The target is an Escherichia T3SS effector of the NleG family.

Target sequence: CPLTLDKHANGVFMRNSQGAEICSLYDKDALVQLVETGGAHPLSREPITESMIMRKDECHFDTKREAFCCK

Starting nanobody (both chains numbered sequentially): QVQLQESGGGLVQAGGSLRLSCAASGQSFSLLRFGWFRQAPGKEREFVALIRSSGGDTYYADSVQGRFTISRDNAETTVYLQMNSLKPEDTAVYYCAATLPFEEYGPENFRYWGQGTQVTVSS

This is the structural model for those sequences.
């Protein structure tokens, strides 16, 4: 079995910036630590907002863009 | 780094009202979901009320529905529990708790807790 499987089993999708269709998958514990330290969004550097945080069923992998997308 | 401090507890006669406050400090208040829980002596801690980060969605235990109201004030970084029509069975230590919007639902998933404030309702 793969030794590295489940790195994203506890993952959270977040839009790459406010209102962006493209999103990325983050480790949940890393996001908790980022929020607790008041850190800015890792990609956009803006404040993290609730509307950036997506459920797994709200996002899909778009093969043409080679990226996760959400509505 | 999120810290919660409850206040507003005390002794009140049955039928009376109290308003509890939960002052939050630390980062990201607007992202947090807040809840109130209570624990009577010798009993398990029980859920009372929840308010989501988006502000409009609230949820209450059946035992307090219609009597208690949770609210939040983002400018003051404070959460409130208005308790009306109090009964002796509402006697407990009340805890403010918070968690993040990407946590699964359930009381076991609250990450941040206050120290509690005592509410005593006399008959």
């Amino acid at each position: 079995c793969p030794l590295t499987l489940d790195k994203h089993a506890n993952g959270v999708f977040m839009r790459n910036s406010q209102g962006a269709e493209i999103c990325s998958l983050y480790d949940k514990d890393a996001l908790v630590q980022l929020v607790e330290t008041g850190g800015a969004h890792p990609l956009s550097r803006e404040p993290i907002t609730e509307s950036m945080i997506m459920r797994k069923d709200e996002c899909h992998f778009d093969t043409k863009r080679e990226a996760f997308c959400c509505k | 780094q999120v810290q919660l401090q409850e206040s507003g507890g005390g002794l009140v006669q049955a039928g009376g009202s109290l308003r509890l406050s939960c002052a939050a400090s630390g980062q990201s208040f607007s992202l947090l979901r807040f809840g109130w829980f209570r624990q009577a002596p010798g009993k398990e801690r029980e859920f009372v009320a929840l308010i989501r980060s988006s502000g409009g969605d609230t949820y209450y235990a059946d035992s307090v529905q219609g009597r208690f109201t949770i609210s939040r004030d983002n400018a003051e970084t404070t959460v409130y529990l208005q308790m009306n029509s109090l009964k002796p069975e509402d006697t407990a230590v009340y805890y403010c708790a918070a968690t993040l919007p990407f946590e699964e639902y359930g009381p076991e998933n609250f990450r941040y807790w206050g120290q509690g404030t005592q509410v005593t309702v006399s008959s």

All structures and binding effects here come from computation, not measurement.

## Round 1

Can you tell what p.Ser28Met/p.Leu31His does to affinity?

Result: Lowers it, by prediction. The parent, our best design so far, remains the starting nanobody.

In CDR1, Ser28 hydrogen-bonds to the backbone of target Val35, while Leu31 rests against target Val35, Ile48, Thr49 and Glu50. The mutant cannot be placed reliably. Losing the hydroxyl could hurt, as could putting polar histidine on a largely nonpolar patch.

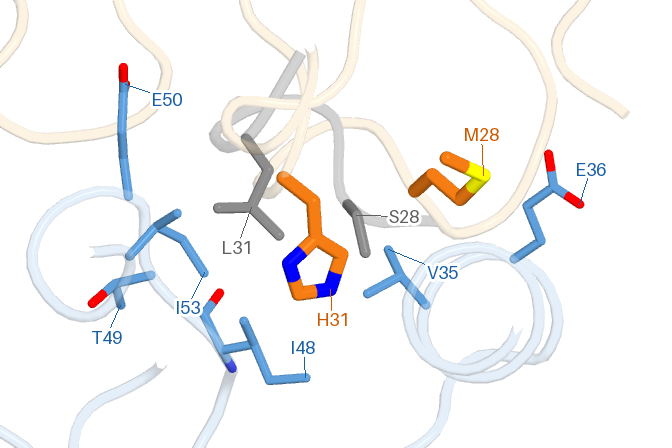
Mutations p.Ser28Met/p.Leu31His near target Val35 and Ile48, with old side chains gray, new ones orange and target residues blue. Only one of the repeated predictions is pictured each time, with dashes for its possible hydrogen bonds; the description keeps to bonds found in a majority of the models.

## Round 2

What is p.Leu100Phe/p.Glu103Phe likely to do to binding?

Result: Likely enhance it. This becomes the parent.

In CDR3, position 100 shifts its contact from target Val32 to Val35. Position 103 trades a salt bridge with target Lys28 for packing against that lysine and Val32. Covering this helix's nonpolar surface with rings plausibly outweighs the lost charge pair.

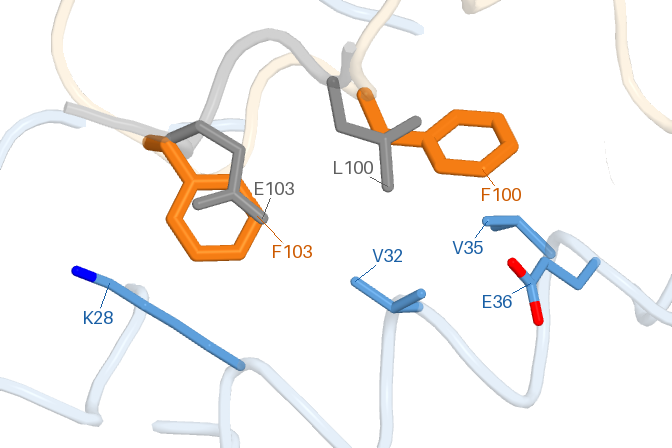
Mutations p.Leu100Phe/p.Glu103Phe with target Lys28, Val32 and Val35.

## Round 3

Would p.Arg52Asn/p.Ser53Tyr bind any differently from the parent?

Result: Yes, far more weakly, the prediction says. The parent stays.

Both CDR2 residues hold target Glu50, Arg52 by a salt bridge and Ser53 by hydrogen bonds. The mutant has no dependable binding geometry. Asparagine removes the charge, and tyrosine may be too bulky.

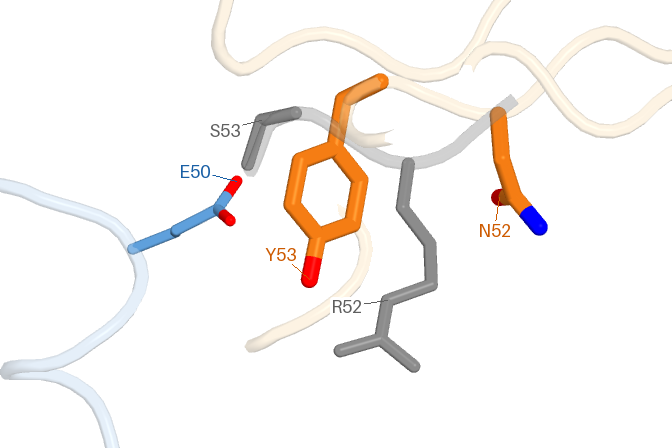
Mutations p.Arg52Asn/p.Ser53Tyr with target Glu50.

## Round 4

What is the predicted effect of p.Ser54Arg/p.Thr99Ile/p.Phe102Trp on binding?

Result: Positive. All three carry forward.

Trp102 keeps phenylalanine's contacts with target Leu31, Val32 and Ile53, loses Val35, and adds Val12 and Lys28. It also hydrogen-bonds to that lysine's backbone, which phenylalanine's ring cannot do. Binder Arg54 only grazes target Glu50, and position 99 makes no lasting contact before or after. Tryptophan is the likeliest contributor, though it is not tested alone.

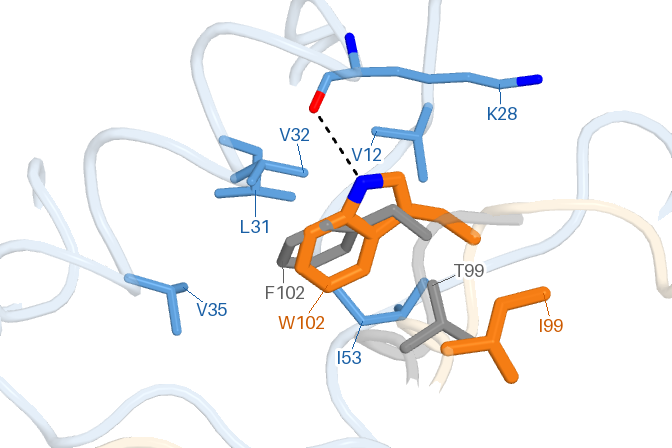
Mutations p.Thr99Ile/p.Phe102Trp with target Val12, Lys28, Leu31, Val32 and Ile53.

## Round 5

Where does p.Arg33Tyr/p.Tyr112Phe belong: stronger binder, weaker binder or no change?

Result: Weaker binder, as modelled. The parent stays.

CDR1's Arg33 gives up a salt bridge to target Glu50 for tyrosine's hydrogen bond and packing. In CDR3, Phe112 touches target Glu36 but lacks the hydroxyl that bonded to it. Rings crowding these acids with weaker polar bonding may be a poor trade.

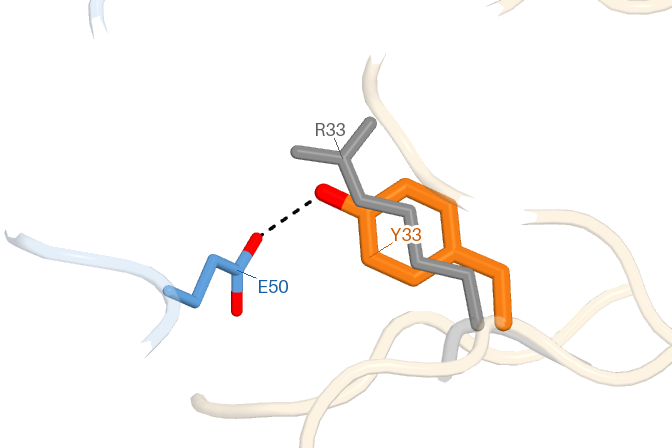
Mutation p.Arg33Tyr with target Glu50.

## Round 6

What does p.Arg33Asp/p.Tyr112Ser do to predicted affinity?

Result: Raises it. This is the new parent.

Both positions lose steady contact with the target, so neither the salt bridge to Glu50 nor the hydrogen bond to Glu36 is essential. Meanwhile binder Arg54 settles against target Glu50 and hydrogen-bonds to the backbone of Ile53. The smaller side chains may allow CDR2 to seat better.

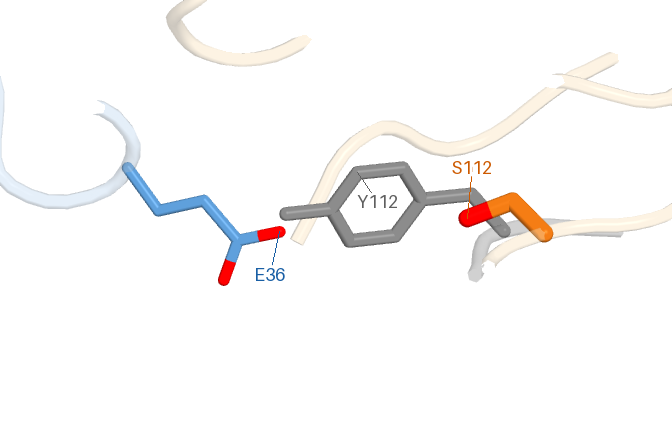
Mutation p.Tyr112Ser with target Glu36.

## Round 7

How is p.Arg54Lys/p.Arg111Tyr likely to affect binding?

Result: Likely diminish it. Both arginines stay.

Lys54 keeps arginine's salt bridge to target Glu58, its bond to the Ile53 backbone and its packing on Glu50, but loses Ser51. In CDR3, Tyr111 replaces a salt bridge to target Glu36 with a hydrogen bond and leaves Val32. Reduced packing or the missing charge could explain the drop.

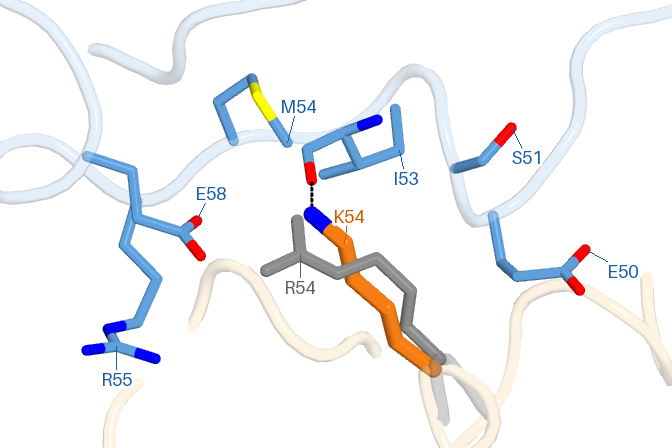
Mutation p.Arg54Lys with target Glu50, Ser51, Ile53 and Glu58.

## Round 8

Would p.Leu31Asn/p.Arg54Leu change how the nanobody binds?

Result: Yes, it is expected to bind far more weakly. The parent stays.

Of leucine's four target partners, Asn31 retains only Val35. Leu54 touches target Glu50 but cannot reproduce arginine's bonds to Ile53 and Glu58. The chemistry seems backwards: a polar group on a greasy patch, and a greasy one among acids.

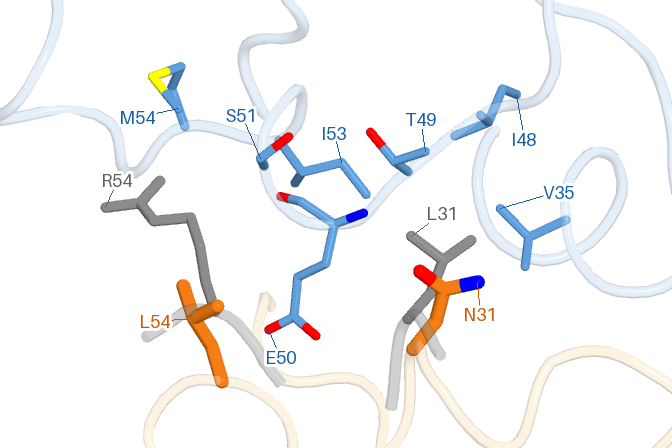
Mutations p.Leu31Asn/p.Arg54Leu with target Val35, Ile48, Glu50 and Ile53.

## Round 9

What is the computed effect of p.Arg52Asp/p.Phe103Glu on binding?

Result: Negative, by a wide margin. Neither is kept.

Asp52 removes a like-charge pairing with target Arg55 but scarcely reaches it. Glu103 gives up the ring's packing on target Lys28 and Val32 without recovering the original salt bridge, and binder Trp102 loses its hydrogen bonding. As in round 2, nonpolar coverage appears more valuable here than opposite charge.

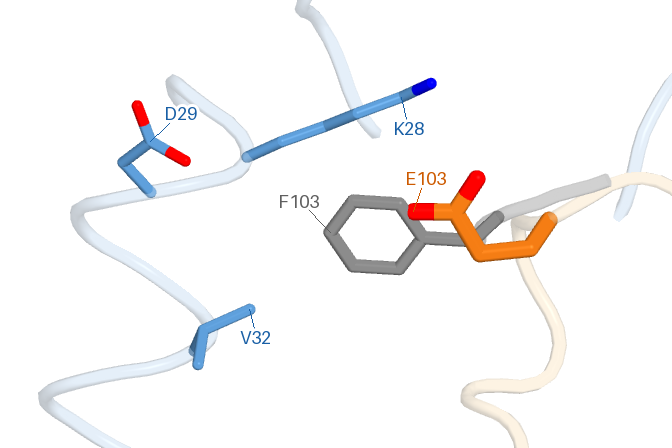
Mutation p.Phe103Glu with target Lys28 and Val32.

## Round 10

Is p.Leu31Thr/p.Arg54Phe a stronger binder, a weaker binder or unchanged?

Result: A much weaker binder, by prediction. The parent stays.

Short Thr31 reaches only target Val35, losing Ile48, Thr49 and Glu50. Phe54 preserves packing on target Glu50 and Ser51 but forfeits the bonds to Ile53 and Glu58. Bulk alone seems a poor substitute for arginine, though threonine may share the blame.

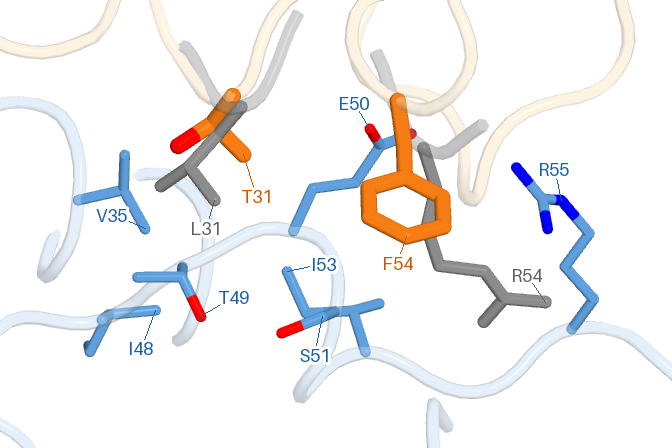
Mutations p.Leu31Thr/p.Arg54Phe with target Val35, Ile48, Glu50 and Ser51.

## Round 11

Can you tell what p.Ser28Gly/p.Ser30Asn does to affinity?

Result: Raises it, in the model. Both join the parent.

Gly28 only brushes target Val35, against which serine packed, and position 30 stays at the fringe of target Glu50. The contacts do not explain the gain, but serine is evidently dispensable at binder position 28.

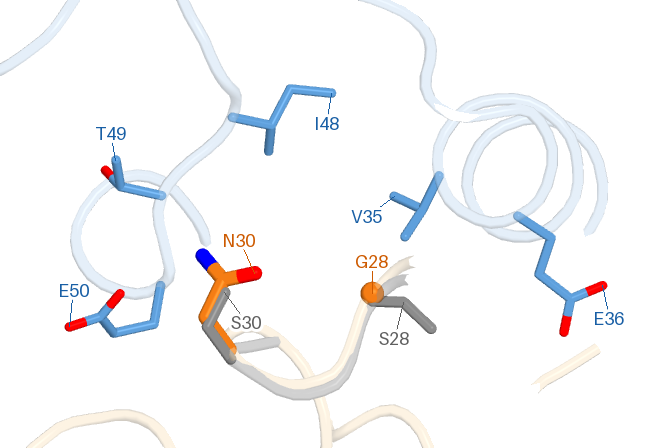
Mutations p.Ser28Gly/p.Ser30Asn with target Val35 and Glu50.

## Round 12

What is p.Arg54Lys/p.Arg111His likely to do to binding?

Result: Likely diminish it greatly. The parent stays.

Lys54 still pairs with target Glu58 but loses Ser51 and the bond to the Ile53 backbone. Mostly neutral His111 touches target Val32 instead of forming a salt bridge with Glu36. As in round 7, both arginines change together, so their shares cannot be separated.

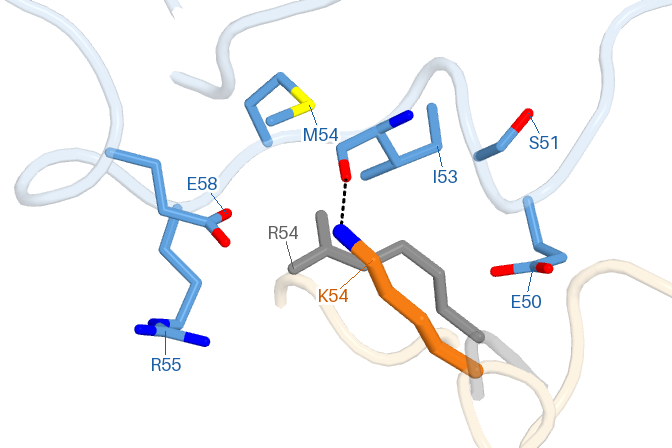
Mutation p.Arg54Lys with target Ser51, Ile53 and Glu58.

## Round 13

Would p.Leu31Ile/p.Ser53Gly bind any differently from the parent?

Result: Yes, more strongly, by prediction. Both carry forward.

Ile31 meets the same four target residues as leucine, and position 53 hardly touches target Glu50 either way. With no contact gained, the cause is unclear. Isoleucine's branching may fit better, or glycine may relax CDR2.

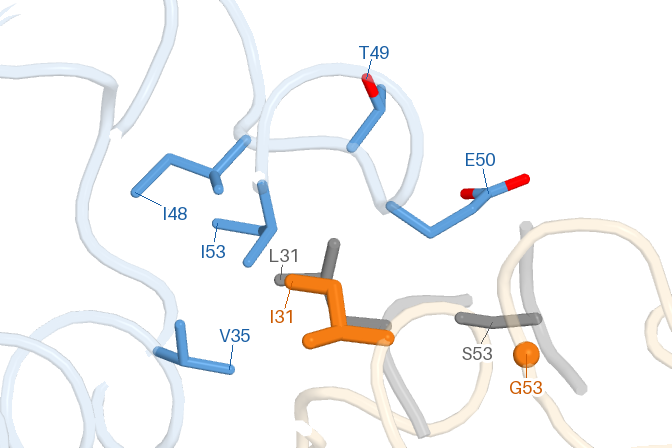
Mutations p.Leu31Ile/p.Ser53Gly with target Val35, Ile48, Thr49 and Glu50.

## Round 14

What is the predicted effect of p.Phe100Leu/p.Trp102Ser on binding?

Result: Strongly negative. The parent stays.

Phe100 covers target Val32, Val35 and Glu36, while Trp102 spans the patch around target Val12, Leu31 and Ile53. With both rings gone, no convincing complex emerges. Serine in particular is probably too small and polar to fill tryptophan's place.

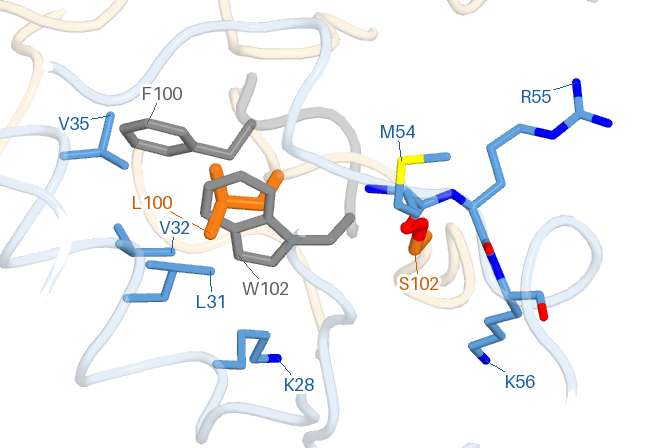
Mutations p.Phe100Leu/p.Trp102Ser with target Lys28, Leu31, Val32 and Val35.

## Round 15

Which bin takes p.Pro101Thr/p.Glu104Leu: stronger, weaker or no change?

Result: Weaker, and by a lot, as computed. Neither is kept.

Pro101 only skims target Ile53, whereas Thr101 packs against target Glu50. Glu104 has no lasting partner, and Leu104 just reaches target Leu5. These contacts leave the drop unexplained, though proline may brace CDR3 between its aromatic residues.

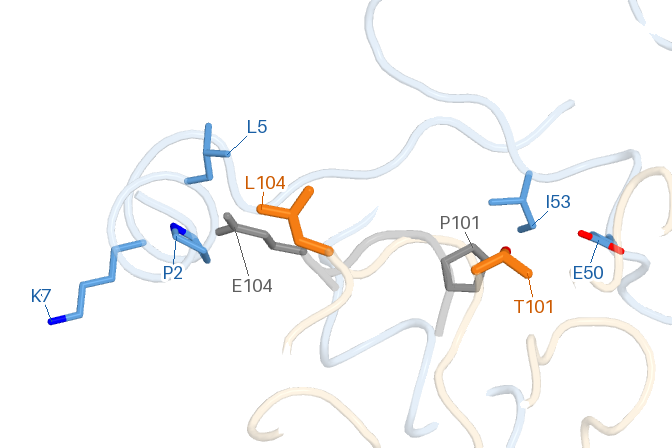
Mutations p.Pro101Thr/p.Glu104Leu with target Leu5, Glu50 and Ile53.

## Round 16

What does p.Ile31Val/p.Glu104Tyr do to predicted affinity?

Result: Lowers it sharply. The parent stays.

One carbon shorter, Val31 keeps target Val35 and Ile48 but loses Thr49 and Glu50, suggesting that reach matters. Position 104 has no steady contact either way, yet both rounds that replace its glutamate fare badly, so an indirect role is possible.

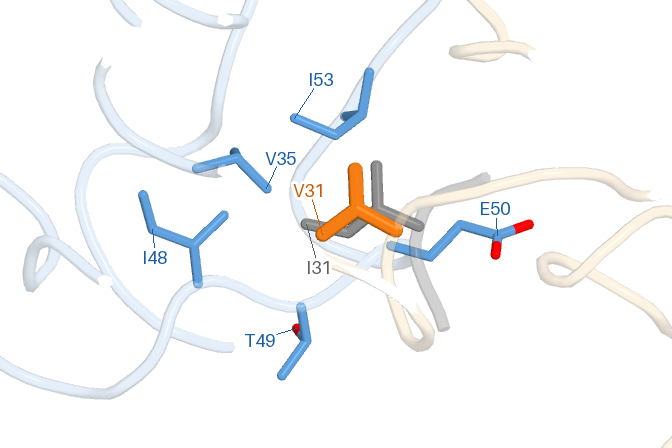
Mutation p.Ile31Val with target Val35, Ile48, Thr49 and Glu50.

## Round 17

How is p.Ile31Trp/p.Trp102Ile likely to affect binding?

Result: Likely diminish it severely. The parent stays.

The swap leaves no reliable placement on the target. Tryptophan may overfill isoleucine's site by target Val35 and Ile48, while Ile102 lacks both the broad ring and the side-chain hydrogen-bond donor for target Lys28's backbone.

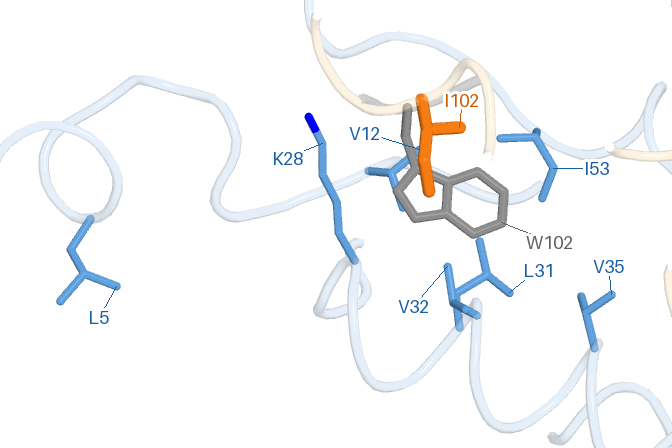
Mutation p.Trp102Ile with target Val12, Lys28, Leu31, Val32 and Ile53.

## The design and its target

The best design comes from round 13. It has a confidently modelled interface and is predicted to bind far better than the starting nanobody.

Final sequence: QVQLQESGGGLVQAGGSLRLSCAASGQGFNILDFGWFRQAPGKEREFVALIRGRGGDTYYADSVQGRFTISRDNAETTVYLQMNSLKPEDTAVYYCAAIFPWFEYGPENFRSWGQGTQVTVSS

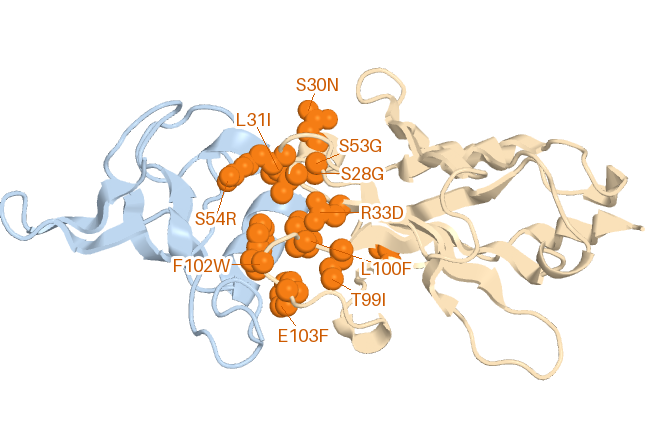
The final complex, with the target pale blue, the binder pale orange and side chains that differ from the start as orange spheres.

The predictions favor aromatic CDR3 residues over the target's nonpolar surface: Phe100 on Val32 and Val35, Phe103 on Lys28 and Val32, and Trp102 reaching Val12, Leu31 and Ile53 while bonding to the Lys28 backbone. Binder position 31 wants a mid-sized aliphatic side chain, isoleucine or leucine, spanning target Val35 and Ile48 through Glu50.

Around that core they favor arginines, with binder Arg54 bonding to target Glu58 and the Ile53 backbone, and binder Arg111 pairing with target Glu36. Small residues suit binder positions 28, 33, 53 and 112.

Since mutations always come in combination, single-position lessons remain inferences. The predictions disfavor polar, shorter or much larger residues at binder position 31, removing the CDR3 rings, and replacing binder Arg52, Arg54, Pro101, Glu104 or Arg111.